The starting design is a nanobody directed at a c-type cytochrome from Pelagibius.

Target: MPRKAPLLPAAFALLVALPSPGEAAGDAEKGRQIAVDHCSRCHVVPDYDPYGGIDSTPSFRLLARRDDYLERFQTFFERPPHPVVVRIPGVEPPTDDPAFVATFQIQPEQVDDIVAYAKKLHAEQ

Starting nanobody: EVQLVESGGGLVQAGGSLRLSCVASGITGNIFQPAWYRQPPGNERDWVATIFLGETFYADSVKGRFTVSRDNAKNTLYLQMNSLEPEDTATYYCWDDFYNIWGQGTLVTVSS

Here is the predicted structure of the unmutated complex.
Amino acid sequence: MPRKAPLLPAAFALLVALPSPGEAAGDAEKGRQIAVDHCSRCHVVPDYDPYGGIDSTPSFRLLARRDDYLERFQTFFERPPHPVVVRIPGVEPPTDDPAFVATFQIQPEQVDDIVAYAKKLHAEQ
Amino acid sequence: EVQLVESGGGLVQAGGSLRLSCVASGITGNIFQPAWYRQPPGNERDWVATIFLGETFYADSVKGRFTVSRDNAKNTLYLQMNSLEPEDTATYYCWDDFYNIWGQGTLVTVSS
């Protein structure tokens, strides 16, 4: 288990397999907008900028095609490098060093919106 | 089939240096999201270093001594280890989150 690494989803997040039924409904359109606004500089987002993103980073469509896509999107904020660039209230940053890139904040409820968007992309496959 | 192969480990005196390499093969497109981990004898694997967007991130125990870098054209991740200490003795692993795979590891032994 990494001491400072953001790869700690196995310690708790993976053992909490599913959200409760009352929390399953996110808004896919809000999720897409979050992806466009904050994720598209690294990930290609469908129907936005097909030439954007970083070659070494999987597109949202490719991620949504995976069999484990739901878990990946539900825990994305714990998967490197996201802990460095994404701030969620109540989640400790991985280092005390100043961030070298602009960070952005999302609320925990917005994770549900991103997940809803991922479900839509998965279904379109 | 995606594979990660580490190399460059060996026996080195305290204060010495080693350079590790991790070469990826069989990757889909250009997707390669690797990081360095290490497993000291009798202990769990610990994160060591990650590179993202040209920026590097390190565990506190190696900051200032280790430098991670990558060559995207060769799908290779490097770890330059300087000022090595006996506590750096471990098997060093390359890991990729997207493929959820580990390399076989390369052993680094630092003698006092």

Residues are numbered sequentially along each chain, not by an antibody scheme. The structures and the effects on binding all come from computation, not experiment.

In CDR1, I31 rests on target P58 and Q33 hydrogen-bonds to the backbone of target S56. In CDR2, F52 lies against target C42 and P81, while L53, E55 and F57 meet target I54, F100 and V84, respectively. Framework K63 pairs with the target's D97. In CDR3, the binder's own D97 pairs with target R72 and R79, and F98 lies along target P58, L62, L63 and R66. Each mutant is compared with its parent, the best design so far.

## Y58->N and F98->Y

Binder Y58 has no steady contact. F98, besides its packing, makes backbone hydrogen bonds to target R66 and R72. The model predicts greatly improved binding, and this mutant becomes the parent.

N58 forms a backbone hydrogen bond to target T95. Y98 keeps the packing on P58 and L63 and the bond to R66. The new bond may help, but neither substitution can be credited alone.

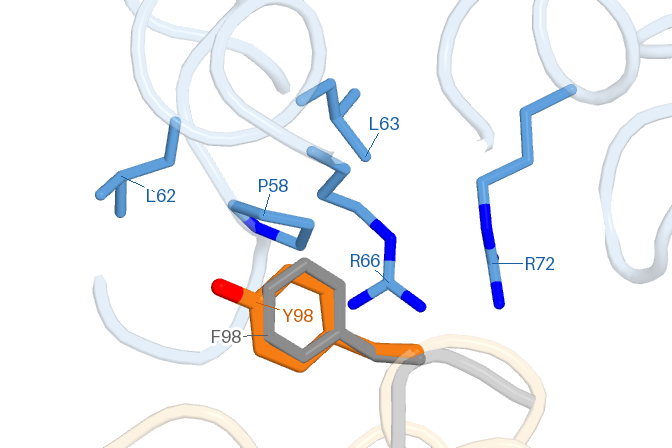
F98->Y beside target P58, L62, L63, R66 and R72, with the old side chain gray, the new one orange and target residues blue. In every panel, a dashed line is a polar contact in that particular model; the description keeps to bonds found in a majority of the models.

## Y98->R

Binder Y98 covers target P58 and L63 and bonds through its backbone to R66. The computed verdict on arginine is strongly destabilizing for binding.

No reliable pose emerges. Arginine probably covers this nonpolar patch poorly, and it brings positive charge near target R66 and R72.

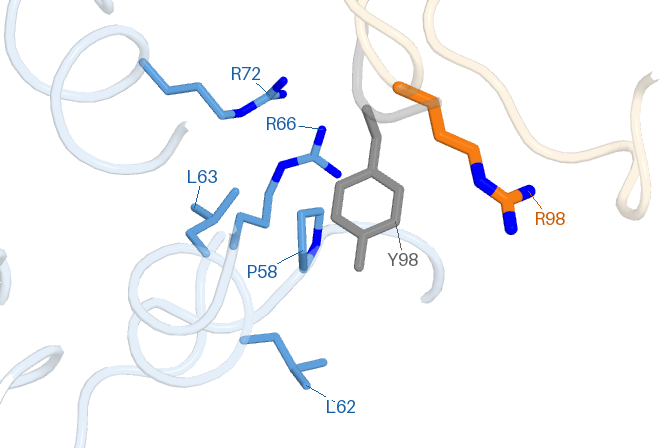
Y98->R with target P58, L62, L63, R66 and R72.

## N30->K and Q33->Y

Binder N30 grazes target D55 and S56, while Q33 hydrogen-bonds to S56 and T57. Together, the substitutions are predicted to reduce binding sharply.

The model cannot place the mutant with confidence. Tyrosine may be too large for the space beside S56, though lysine could also be responsible.

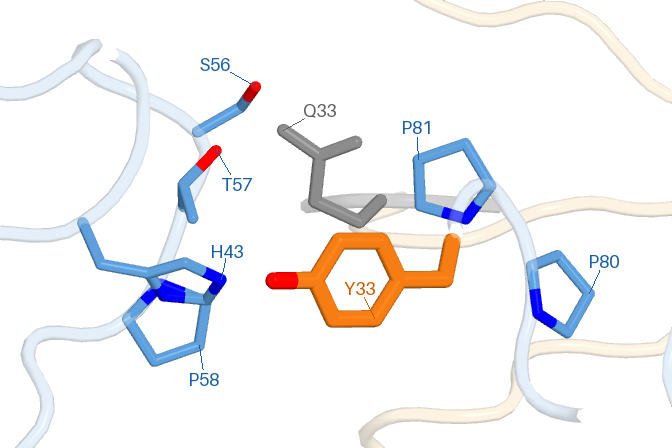
Q33->Y with target H43, S56, T57, P58, P80 and P81.

## F57->W and N100->D

Binder F57 sits against target V84 and A99, and binder N100 only brushes target R72. Predicted affinity falls with this pair.

W57 retains only V84, and D100 remains marginal to R72, forming no salt bridge. Binder Q33 also loses contacts with S56 and T57. The larger ring may disturb the fit, but the two effects cannot be separated.

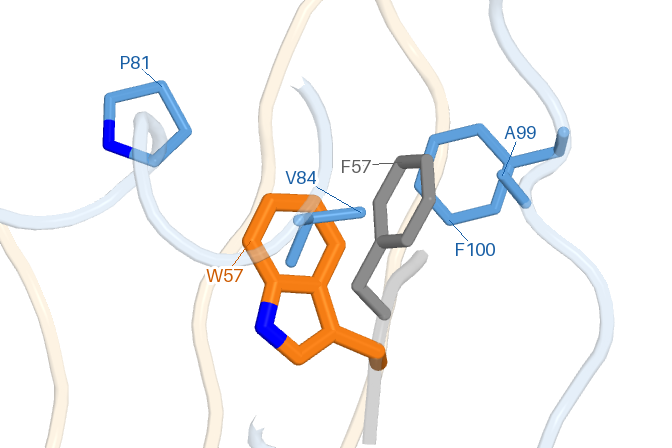
F57->W with target P81, V84, A99 and F100.

## D97->N

Binder D97 forms salt bridges with target R72 and R79, plus a backbone hydrogen bond to R72. Introducing asparagine is expected to lower binding greatly.

The mutant has no dependable pose. Asparagine is nearly the same shape as aspartate but neutral, so the negative charge appears to be what these arginines require.

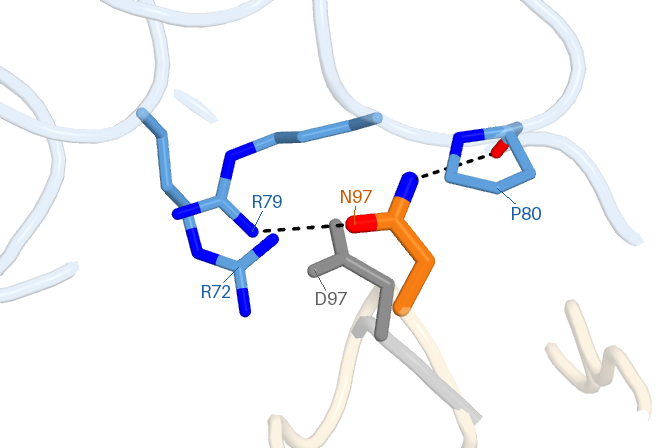
Binder D97->N with target R72, R79 and P80.

## D97->W

Here tryptophan replaces the same binder aspartate, the partner of target R72 and R79. Modelled binding is severely diminished.

Again the placement is uncertain. Aromatic rings can stack against arginine, but that possibility does not seem to replace the salt bridges.

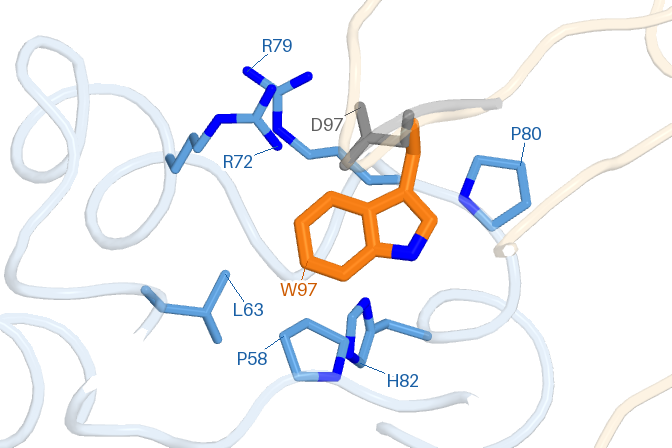
Binder D97->W with target P58, L63, R72, R79, P80 and H82.

## L53->F and E55->R

In the parent, binder L53 touches target V101 and E55 lies against target F100. The model reports heavily impaired binding.

No convincing complex forms. Added bulk at 53, reversed charge at 55, or both may upset CDR2. E55 has no salt bridge to lose, so its contacts offer no simple electrostatic explanation.

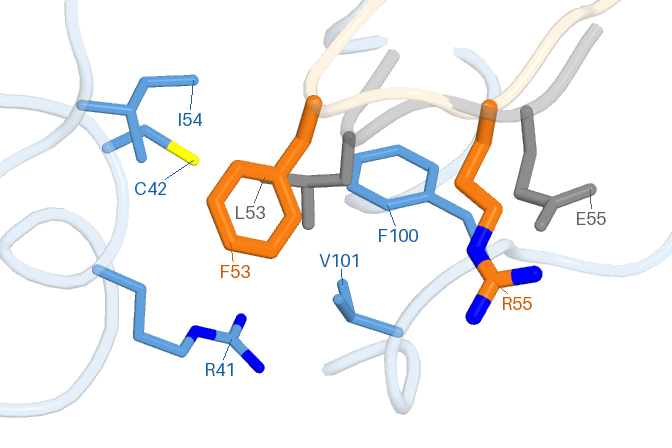
L53->F and E55->R with target R41, C42, I54, F100 and V101.

## E55->P and D97->G

Binder E55 contacts target F100, and binder D97 engages target R72 and R79. This combination is computed to be strongly destabilizing for binding.

Its pose is unresolved. Glycine removes the charge, which could suffice given the other substitutions at 97. Proline may additionally strain the CDR2 backbone.

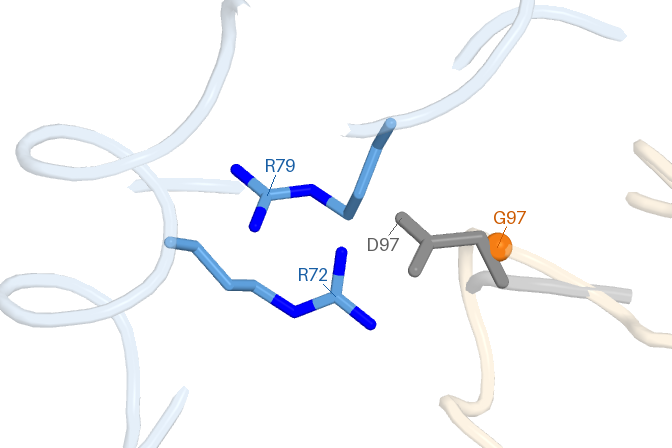
Binder D97->G with target R72 and R79.

## N30->V

Binder N30 has only glancing contact with target D55 and S56. Relative to the parent, valine is predicted to weaken binding greatly.

V30 makes no steady contact. Binder I31 now touches S56, but the backbone-to-backbone hydrogen bond between binder F32 and S56 disappears. Asparagine may support a loop shape that a beta-branched residue disfavors, so a residue can matter while hardly touching the target.

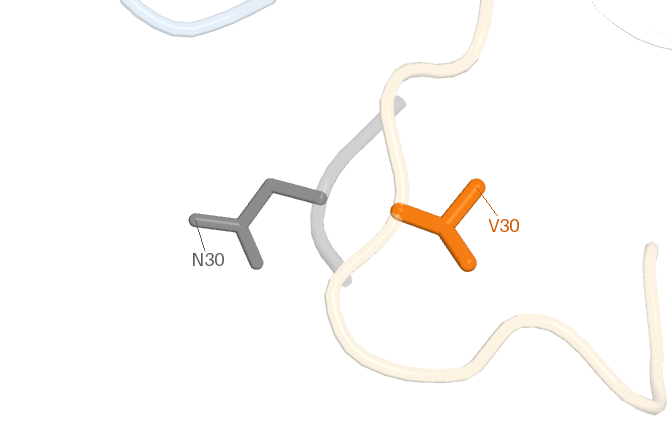
N30->V, with the old binder laid onto the new pose and no target residue close enough to draw.

## Q33->F

Binder Q33 lies against target S56 and hydrogen-bonds to it and to T57. With phenylalanine, expected affinity is much reduced.

The ring touches S56 and T57 without hydrogen bonding. Binder F32 loses its bond to S56, and binder W95 and D97 lose their packing on target P80 and R79. Losses this widespread suggest that the ring's bulk pushes the surfaces out of register.

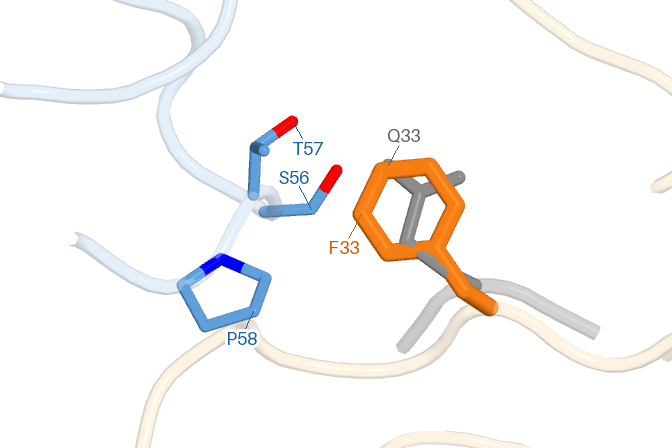
Q33->F with target S56, T57 and P58.

## F52->Y and L53->Y

Binder F52 nestles among target C42, P81, V85 and V101, and L53 also touches V101. Introducing both tyrosines lowers predicted binding.

Y52 keeps only C42 and P81, Y53 moves to target I54, and binder Q33 loses contacts with S56. This largely nonpolar surface may have little room for bigger, hydroxyl-bearing side chains, although either substitution could be the cause.

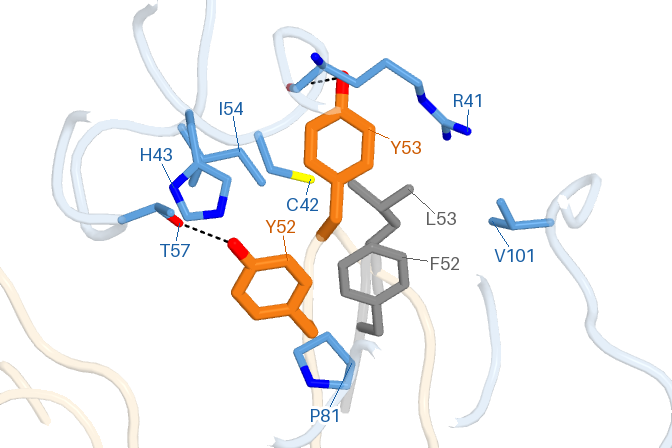
F52->Y and L53->Y with target R41, C42, H43, I54, T57, P81 and V101.

## Q33->N

Here binder Q33, which bonds to target S56 and T57, is shortened by one methylene. Computed binding is enhanced, and the mutant becomes the parent.

N33 gives up T57 but keeps its hydrogen bonds to S56, including the backbone. Elsewhere, binder L53 gains packing on target C42, and Y98 on R66. The shorter amide plausibly lets the neighboring loops settle closer.

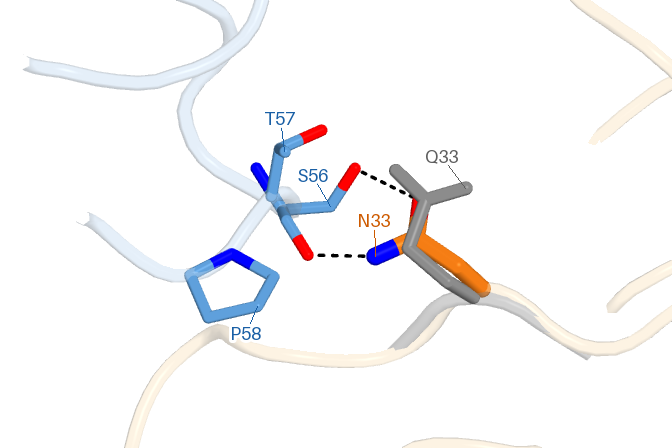
Q33->N with target S56, T57 and P58.

## N30->E and Y98->R

Binder N30 skims target D55 and S56. Y98 rests on target P58, L63 and R66, with backbone bonds to R66 and R72. The model indicates greatly impaired binding.

E30 has no steady partner, and R98 keeps only the backbone bond to R66. The binder shifts, gaining contacts with target P80 and P94 while CDR1 loses contacts with P58 and the S56 backbone. Both positions have already proved sensitive alone, so both substitutions may contribute.

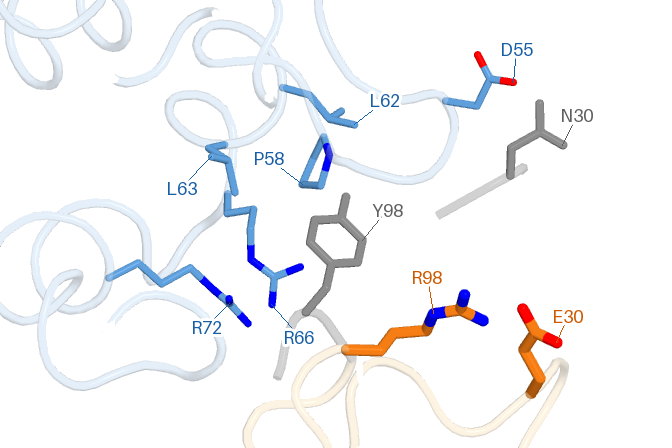
Y98->R and N30->E with target D55, P58, L62, L63, R66 and R72.

## Y98->V

Valine replaces the binder ring that spans target P58, L63 and R66. The predicted effect on binding is strongly destabilizing.

No trustworthy pose results. Valine is nonpolar but short, which suggests that this patch needs the reach and breadth of an aromatic ring.

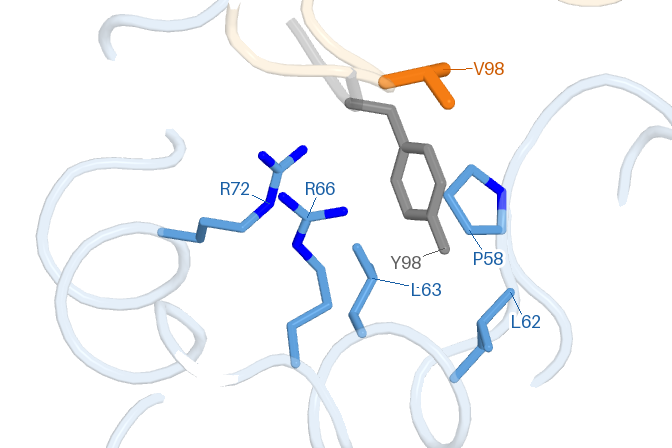
Y98->V with target P58, L62, L63, R66 and R72.

## F52->V and F57->A

Binder F52 contacts target C42, P81, V85 and V101, while F57 contacts V84 and A99. Removing both rings improves predicted binding, and this mutant becomes the parent.

V52 now meets target P81 and V84, and A57 meets V84 and F100, although binder W47 loses touch with V84. Smaller nonpolar groups may let CDR2 fit more snugly. The gain belongs to the pair, as neither is tested alone.

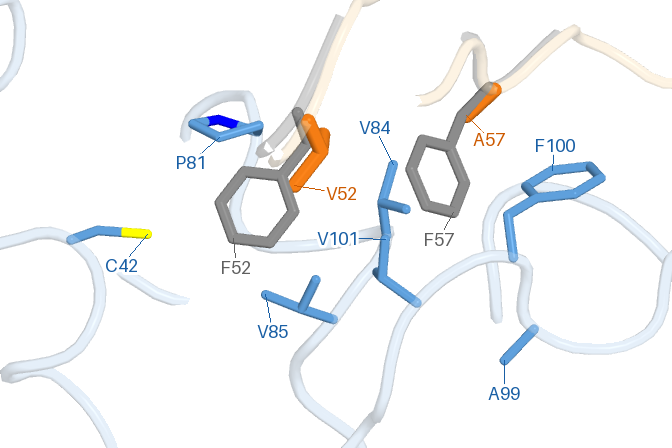
F52->V and F57->A with target C42, P81, V84, V85, A99, F100 and V101.

## V52->S and A57->D

Binder V52 and A57 share target V84 and also touch P81 and F100, respectively. After these substitutions, modelled affinity drops steeply.

The model finds no secure placement. Small size alone seems insufficient: burying a hydroxyl or carboxylate against this nonpolar surface would strip away water with little compensation.

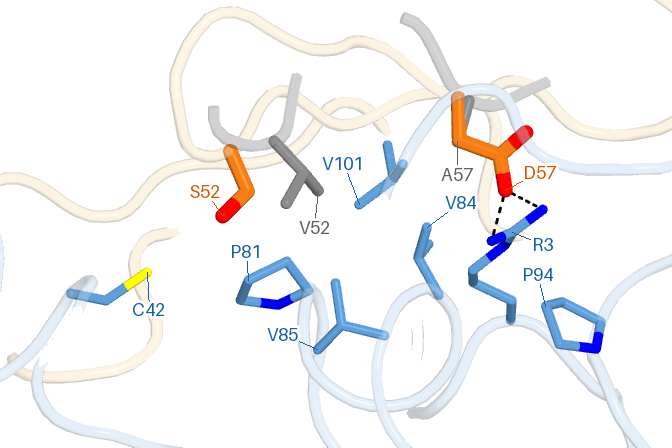
V52->S and A57->D with target R3, C42, P81, V84, V85, P94 and V101.

## Y98->R with the smaller CDR2 side chains

In this parent, binder Y98 still covers target P58, L63 and R66. Introducing arginine is predicted to lower binding greatly.

R98 retains only the backbone bond to R66. The binder moves, with N33 and A35 reaching target P80 and F32 replacing I31 on P58, while the bonds to the S56 backbone break. The ring apparently helps hold the whole pose, even with CDR2 altered.

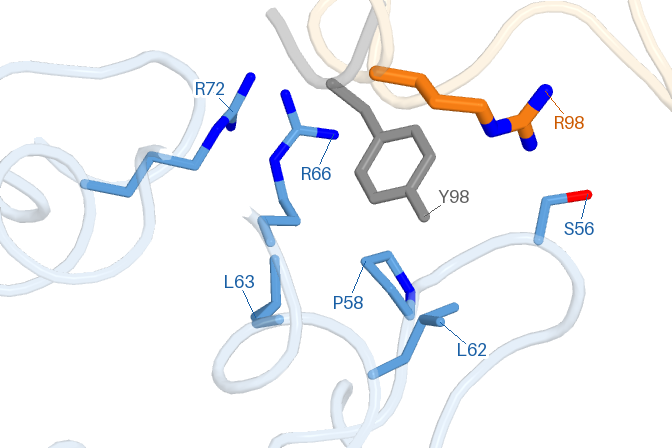
Y98->R with target S56, P58, L62, L63, R66 and R72.

## N33->D

Here aspartate replaces binder N33, which lies against target S56 and hydrogen-bonds to it. Predicted binding is essentially unaffected, and the parent is retained.

D33 only grazes target S56, T57 and P81, while binder Y98 gains contact with L62. That the hydrogen bonds can go at so little cost suggests that compactness matters more here, though the added packing may compensate.

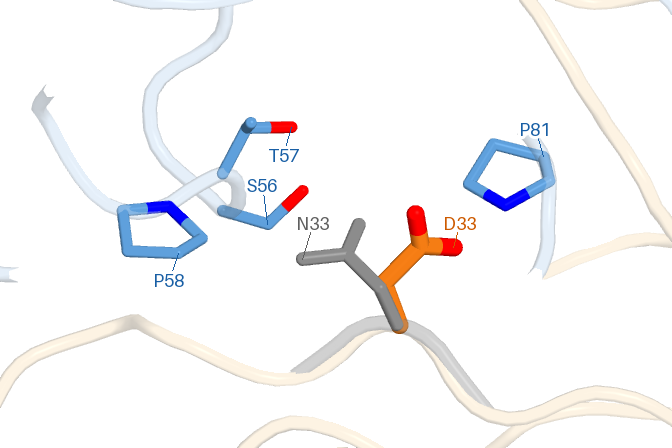
N33->D with target S56, T57, P58 and P81.

## What the target asks of a binder

The best design carries Q33->N, F52->V, F57->A, Y58->N and F98->Y. Its interface is modelled with confidence, and it is predicted to bind far better than the starting design.

Final nanobody: EVQLVESGGGLVQAGGSLRLSCVASGITGNIFNPAWYRQPPGNERDWVATIVLGETANADSVKGRFTVSRDNAKNTLYLQMNSLEPEDTATYYCWDDYYNIWGQGTLVTVSS

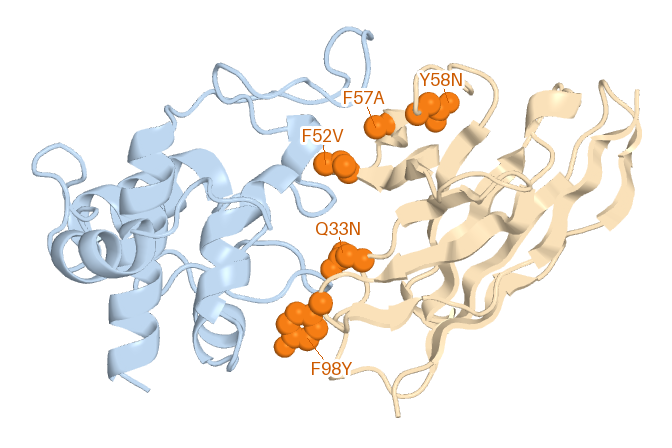
The final complex, with the target pale blue, the binder pale orange and side chains that differ from the start as orange spheres.

In CDR3, the predictions favor aspartate at binder 97, facing target R72 and R79, and an aromatic ring at 98, spread over target P58, L63 and R66. They disfavor losing that charge or exchanging the ring for arginine or valine.

In CDR1, they favor keeping N30, with a short polar side chain at 33 and the F32 backbone bonded to target S56. An aromatic ring at 33 is best avoided.

In CDR2, they favor small nonpolar residues at 52 and 57 against target P81, V84 and F100, together with L53, E55 and N58, whose backbone bond reaches target T95. Mutants that add bulk to this loop, or put polar groups at 52 and 57, fare worse, though all this evidence comes from paired substitutions. Framework W47, D60 and K63 complete the modelled interface along the target's P94 to D97, but their preferences remain untested.